The starting design was a nanobody modelled against an anaphase-promoting complex subunit 2 C-terminal domain-containing protein from Haloarcula vallismortis, with all three CDR loops touching a largely acidic surface.

Target sequence: MIDGEQDLQELVVSIVESEDAVAVTAGLISQRMENRHGVEKDRRELREFLDGLVEEDVLEYNHGEYGEYTIPE

Starting nanobody: QVQLVESGGGLVRPGGSLRLSCAASGSIKRILFMGWYRQAPGKQRELVARITANGRTKYADSVKGRFTISRDNAKNAVYLQMNSLKPEDTAVYYCNALIITPEARTYWGQGTQVTVSS

Computed backbone of the complex, before any changes:
Amino acid sequence: MIDGEQDLQELVVSIVESEDAVAVTAGLISQRMENRHGVEKDRRELREFLDGLVEEDVLEYNHGEYGEYTIPE
Amino acid sequence: QVQLVESGGGLVRPGGSLRLSCAASGSIKRILFMGWYRQAPGKQRELVARITANGRTKYADSVKGRFTISRDNAKNAVYLQMNSLKPEDTAVYYCNALIITPEARTYWGQGTQVTVSS
Repeated sequence: MIDGEQDLQELVVSIVESEDAVAVTAGLISQRMENRHGVEKDRRELREFLDGLVEEDVLEYNHGEYGEYTIPE
Repeated sequence: QVQLVESGGGLVRPGGSLRLSCAASGSIKRILFMGWYRQAPGKQRELVARITANGRTKYADSVKGRFTISRDNAKNAVYLQMNSLKPEDTAVYYCNALIITPEARTYWGQGTQVTVSS
């Protein structure tokens, strides 16, 4: 199970890194957290966490038909 | 197989300065950020400063204006210039980084003691 913000950050980055061939939305990240790792996070709290990672340049957010997260180049 | 090596701690008088250094070595695909945490006796570890690969910085409110974080991307190193040191800055300072090797992991140094005392 994930405890602490550091563990969540590692998990989220690993999910985004591993999903290169698929649009990586907040919904997909949430689904992978729950289904593959047993981690449940309130969707609003997850979105706020993801926004923080984008602000800190840990992730990039791309506007399109759906909002997508990527690892910065 | 990633190692963070810190240096630069010591004993200084109030108002003095120290510069901490930390270098990452090993099999590194990408460093997403490096930074410093500190832990004083009886307190929880707290963020001091962090810098991303693109140079964005974040500081604890208690150190803003006195501490400056910087990095040398070619050396995979981060530095913390600590000025106007106060007794409340006394703590063990830990280098910290989020690094992809292929998977993301958080790495910690062993810590370096900073003591600010008369």

Structures and changes in binding were computed, and none was checked by experiment. Residues are numbered sequentially along each chain rather than by an antibody scheme, and all mutations are in the nanobody.

CDR3 lay along the target helix bearing Q6, Q9, E10, V13 and S14. CDR1 reached target E17, V13, V58, I71 and P72, while basic CDR2 residues formed salt bridges with target E56 and D57.

The first mutant combined R50Y and A104S. In CDR2, R50 had paired with target E56, and in CDR3, A104 had rested against target E10 and V13 while hydrogen-bonding to S14 through its backbone. Predicted binding was far weaker. No reliable pose emerged, but a lost charge pair or a hydroxyl beside valine could have been responsible.

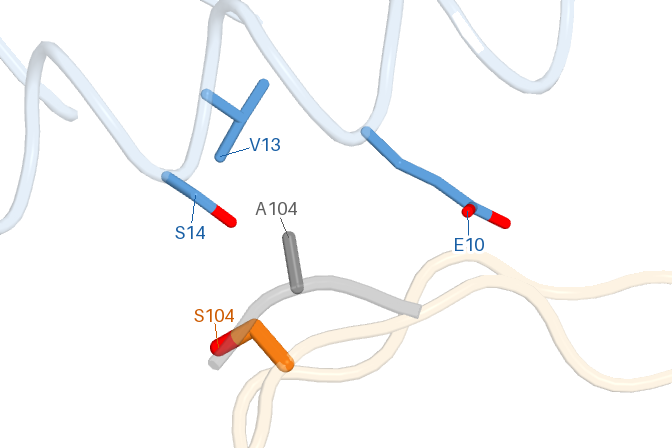
A104S laid onto the earlier pose near target E10, V13 and S14, with the old side chain gray, the new one orange and target residues blue. Throughout, dashed lines are the polar contacts of just the one model drawn; the description keeps to bonds found in a majority of the models.

L32F and R105K replaced a CDR1 leucine touching target V13 and a CDR3 arginine grazing E10. This mutant was predicted to bind much worse. Its placement was uncertain, though the phenyl ring may have been too bulky.

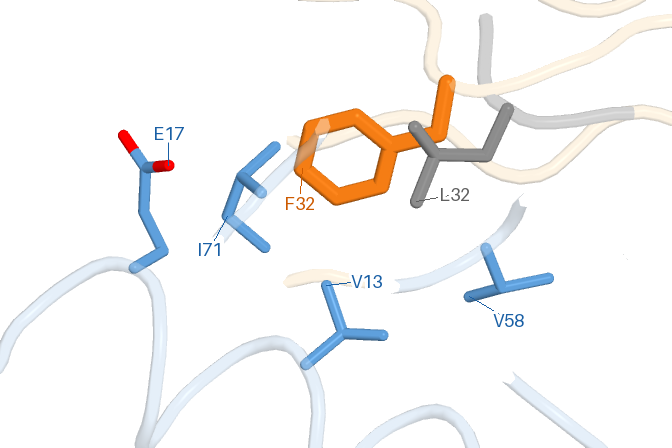
L32F with target V13, E17, V58 and I71.

Next came R30K in CDR1, with A53V and R56K in CDR2. R30 had contacted target I71 and the P72 backbone, A53 had no steady partner, and R56 had formed a salt bridge with target D57. The combination was predicted to be beneficial and became the working design. K30 extended its contacts to target E73, V53 packed against P72, and K56 traded the salt bridge for a hydrogen bond to the E55 backbone. Nanobody I100 also shifted from target V13 to I71. Fuller coverage of the target's C-terminal tail plausibly helped.

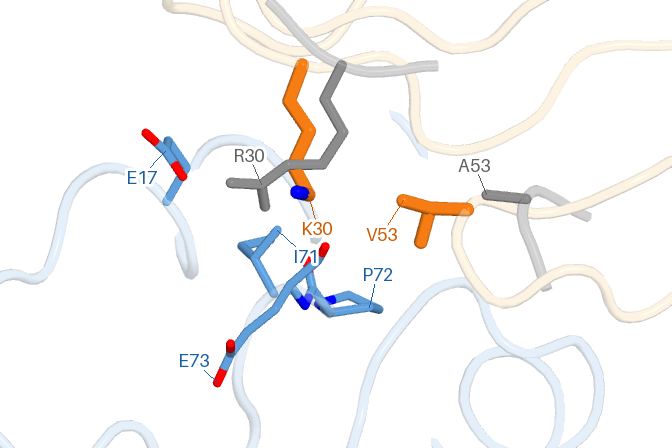
R30K and A53V with target E17, I71, P72 and E73.

In CDR3, I100E and A104P altered the isoleucine lying against target E17 and I71 and the alanine bonded to S14. The pair was predicted to be strongly deleterious. No dependable pose was obtained, but glutamate would face a like charge, and proline cannot donate a backbone hydrogen bond.

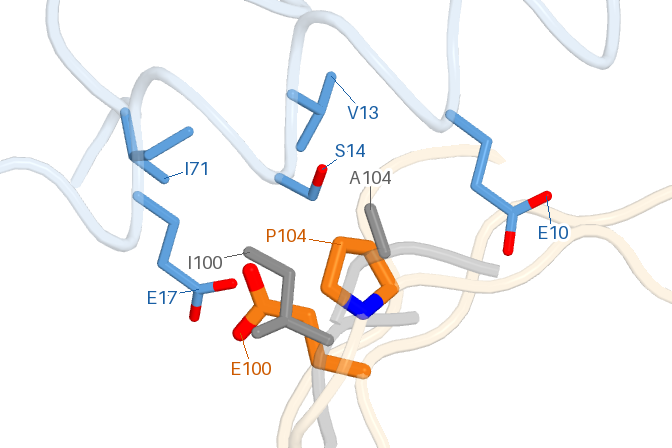
A104P and I100E with target E10, V13, S14, E17 and I71.

K30E, L98S and R105H changed the lysine on the target's tail, a CDR3 leucine against target Q9, and the arginine near E10 and S14. Predicted binding fell sharply. The complex could not be modelled with confidence; a more negative nanobody would probably suit this acidic surface poorly.

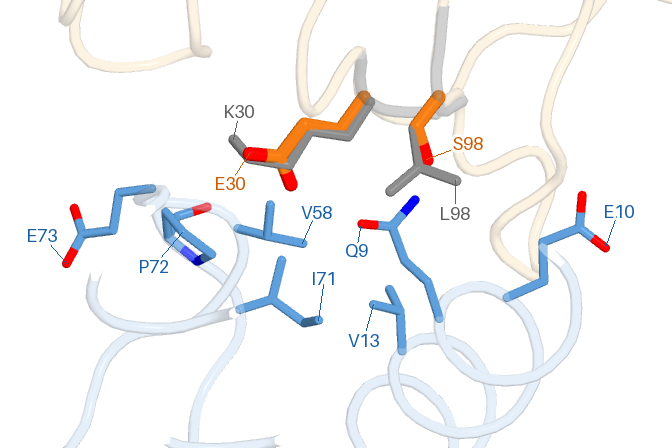
K30E and L98S laid onto the earlier pose near target Q9, E10, V13, V58, I71, P72 and E73.

K29D and L98P replaced CDR1's salt-bridge partner for target E17 and the leucine beside Q9. The mutant was predicted to bind far worse. It had no settled pose, though aspartate could repel E17 and proline could distort the base of CDR3.

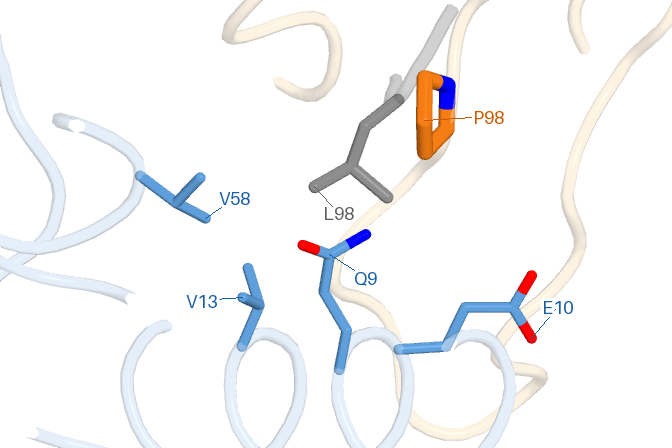
L98P laid onto the earlier pose near target Q9, E10, V13 and V58.

Another mutant carried F33L, I100T and E103L. F33 in CDR1 had spanned target Q9 and V58, I100 had touched E17 and I71, and E103 in CDR3 had only brushed S14. Predicted binding was much weaker. L33 retained only target V58, T100 scarcely reached V13, and L103 remained peripheral. Nanobody K30 and L32 also lost contacts, suggesting that smaller side chains loosened the central packing.

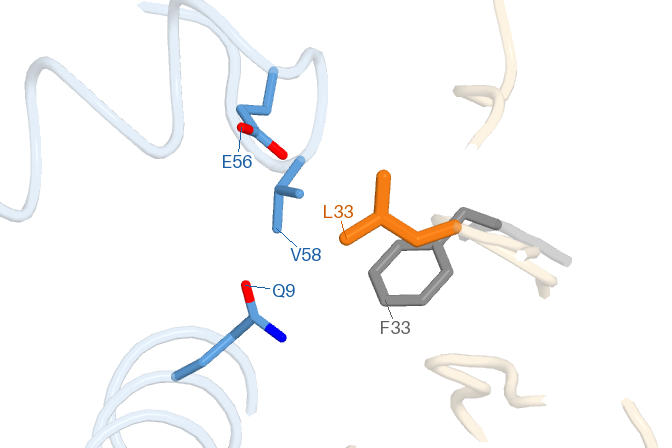
F33L with target Q9, E56 and V58.

K30I and F33Y altered the lysine on target I71, P72 and E73 and the ring against Q9 and V58. Together they were predicted to be deleterious. Y33 kept target V58 and hydrogen-bonded to Q9, but I30 barely reached the tail and nanobody L32 left target V13. The lysine's lost backbone hydrogen bonds may have outweighed the new bond.

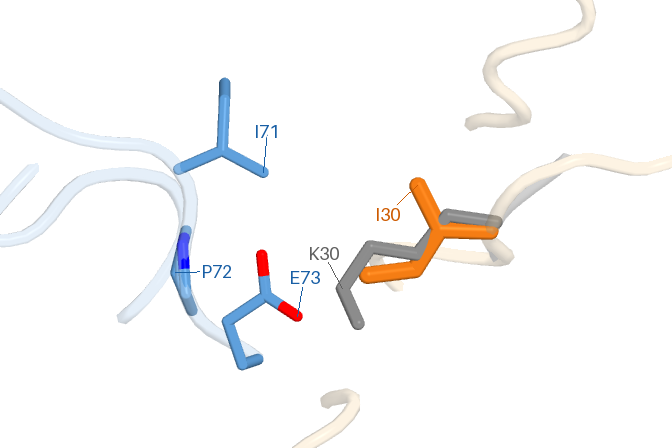
K30I with target I71, P72 and E73.

I100V and E103K shortened the residue against target E17 and I71 and reversed the charge near S14. This mutant was predicted to bind much worse. V100 held only target E17, and K103 gained nothing. Nanobody K30 lost its packing on target E73, and N54 its hydrogen bond to D57. Reduced hydrophobic reach may have contributed, although these modest changes did not explain so large a drop.

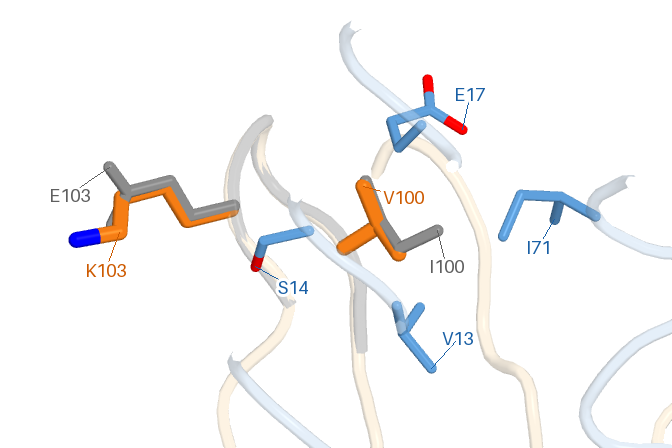
I100V and E103K with target V13, S14, E17 and I71.

With L32T and E103M, the residues affected were the leucine on target V13 and the glutamate skimming S14. Predicted binding was weaker. M103 packed against target S14 and nanobody K30 gained a salt bridge to E73, but T32 made only glancing contacts and I100 lost target I71. Threonine was probably too small and polar for this hydrophobic patch.

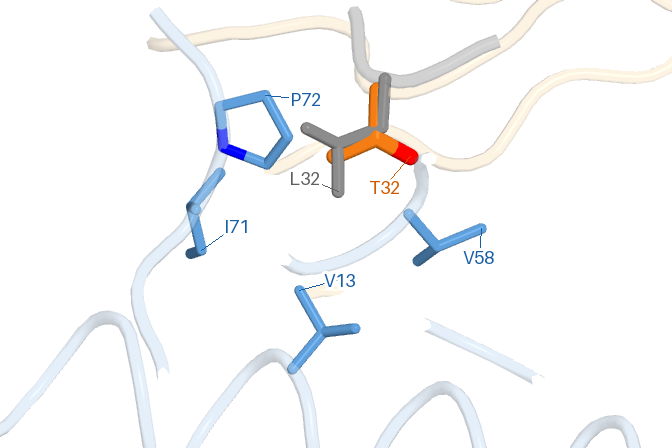
L32T with target V13, V58, I71 and P72.

K30H was then paired with A104S, changing the lysine on the target's tail and the alanine against its helix. The predicted effect was strongly deleterious. As with both earlier mutants at position 104, no reliable pose was found, suggesting a preference for alanine, although that position was never changed alone.

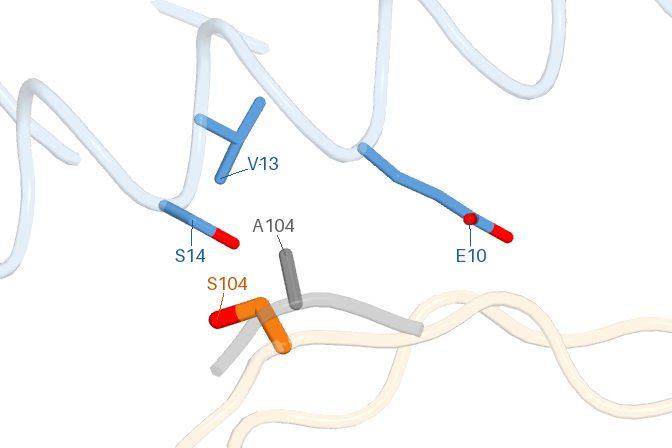
A104S laid onto the earlier pose near target E10, V13 and S14.

N54R and E103Q replaced a CDR2 asparagine hydrogen-bonded to target D57 and the glutamate near S14. The mutant was predicted to bind better and became the working design. R54 formed salt bridges with target D57 and E60 and lay against P72 and E73, while Q103 hydrogen-bonded to S14. Better charge complementarity likely outweighed the tail packing lost by nanobody K30 and I100.

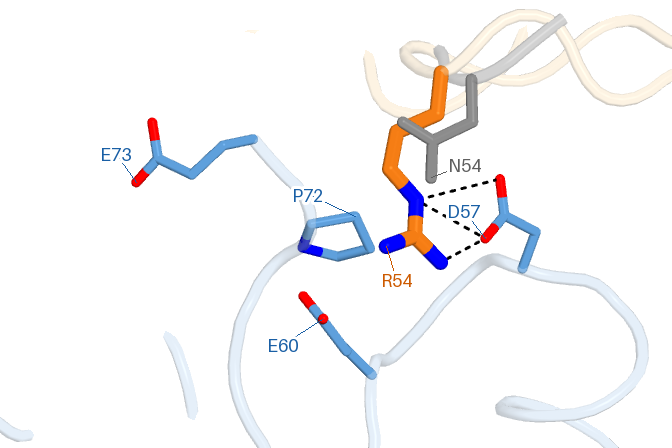
N54R with target D57, E60, P72 and E73.

K29V and F33H substituted the lysine paired with target E17 and the phenylalanine on Q9 and V58. Predicted binding was far weaker. Both new residues barely met those partners, and nanobody K58 lost its salt bridge to target E56. Valine cannot form an ion pair, and histidine probably covered V58 less well.

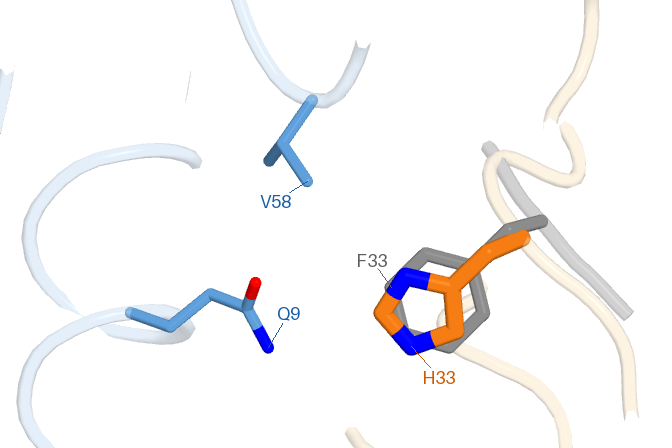
F33H with target Q9 and V58.

R50I and I100T changed the arginine bound to the side chain and backbone of target E56 and the isoleucine against E17. The pair was predicted to be deleterious. T100 still touched target E17, whereas I50 had no steady partner, making the lost arginine interactions a likely cause.

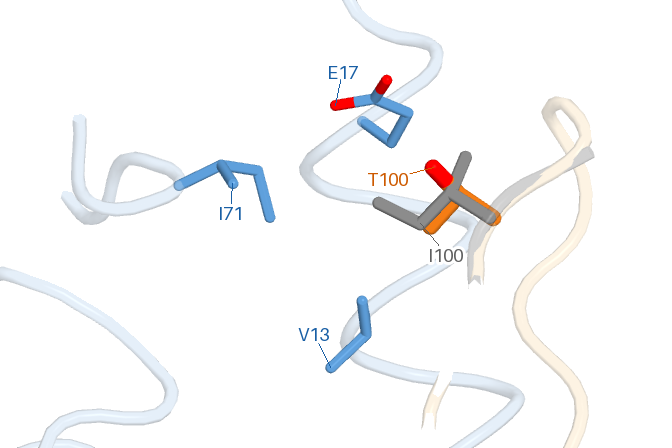
I100T with target V13, E17 and I71.

R54S, K56R and Q103K replaced the arginine bridging target D57 and E60, the lysine at E55 and D57, and the glutamine bonded to S14. This mutant was predicted to bind worse. S54 kept only a hydrogen bond to target D57, and R56 and K103 made marginal contacts. Serine presumably lacked the reach and charge to engage both acids.

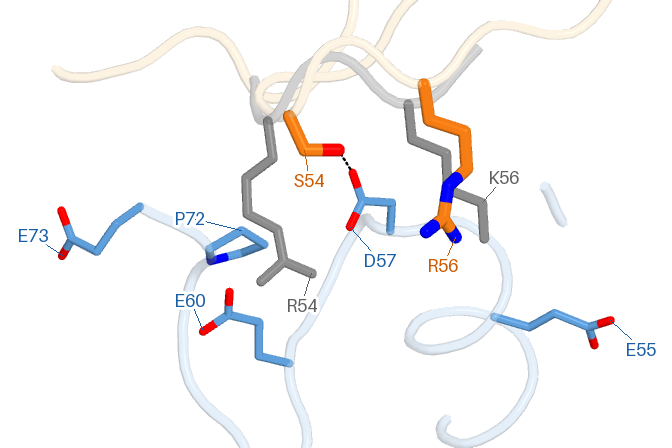
R54S and K56R with target E55, D57, E60, P72 and E73.

L32I and Q103P altered the leucine on target V13 and the glutamine hydrogen-bonded to S14. Predicted binding was stronger, and both mutations were kept. I32 packed against target V58, nanobody K30 and I100 regained target I71, and R54 added packing on D57. P103 only grazed target S14, and nanobody A104 lost E10. Isoleucine may have fitted the hydrophobic patch better, or proline may have stiffened CDR3.

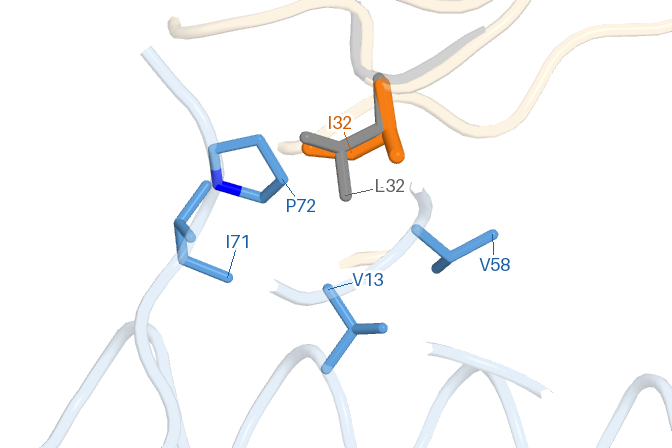
L32I with target V13, V58, I71 and P72.

This was the best design overall, carrying R30K, L32I, A53V, N54R, R56K and E103P. It had a confidently modelled interface and was predicted to bind far better than the starting nanobody.

Final nanobody: QVQLVESGGGLVRPGGSLRLSCAASGSIKKIIFMGWYRQAPGKQRELVARITVRGKTKYADSVKGRFTISRDNAKNAVYLQMNSLKPEDTAVYYCNALIITPPARTYWGQGTQVTVSS

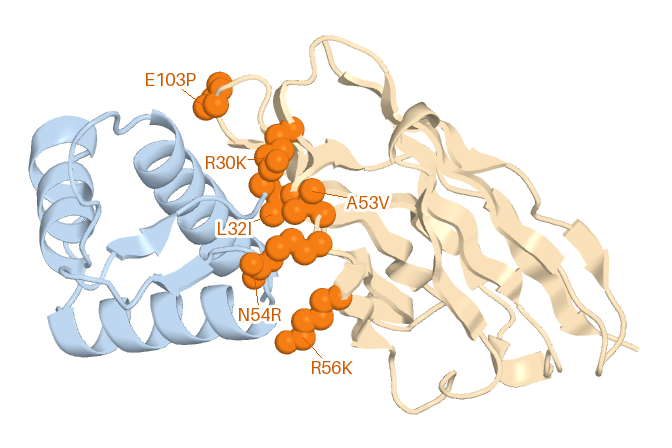
The whole final complex, with the target pale blue, the nanobody pale orange and side chains differing from the start as orange spheres.

Because mutations were always combined, individual preferences remained inferences. The predictions favored hydrophobic packing surrounded by well-placed positive charges. The hydrophobic side chains were nanobody I32 and F33 on target V58, L98 on Q9, I100 on V13 and I71, and V53 on P72. Among the basic residues, nanobody K29 paired with target E17, R50 and K58 with E56, and R54 with D57 and E60, while K30 and K56 lay against I71 and D57, respectively. Small A104 and the unvaried T106 held CDR3 to the target helix through hydrogen bonds to S14 and E10.

The predictions disfavored acidic residues at nanobody positions 29, 30 and 100, loss of arginine at 50 or 54, bulky or polar residues at 32, and replacement of F33, L98, I100 or A104. Positive charge offered no evident benefit without an acidic partner, as at 103, and proline was accommodated at that peripheral position but appeared only in poorly predicted binders at 98 and 104.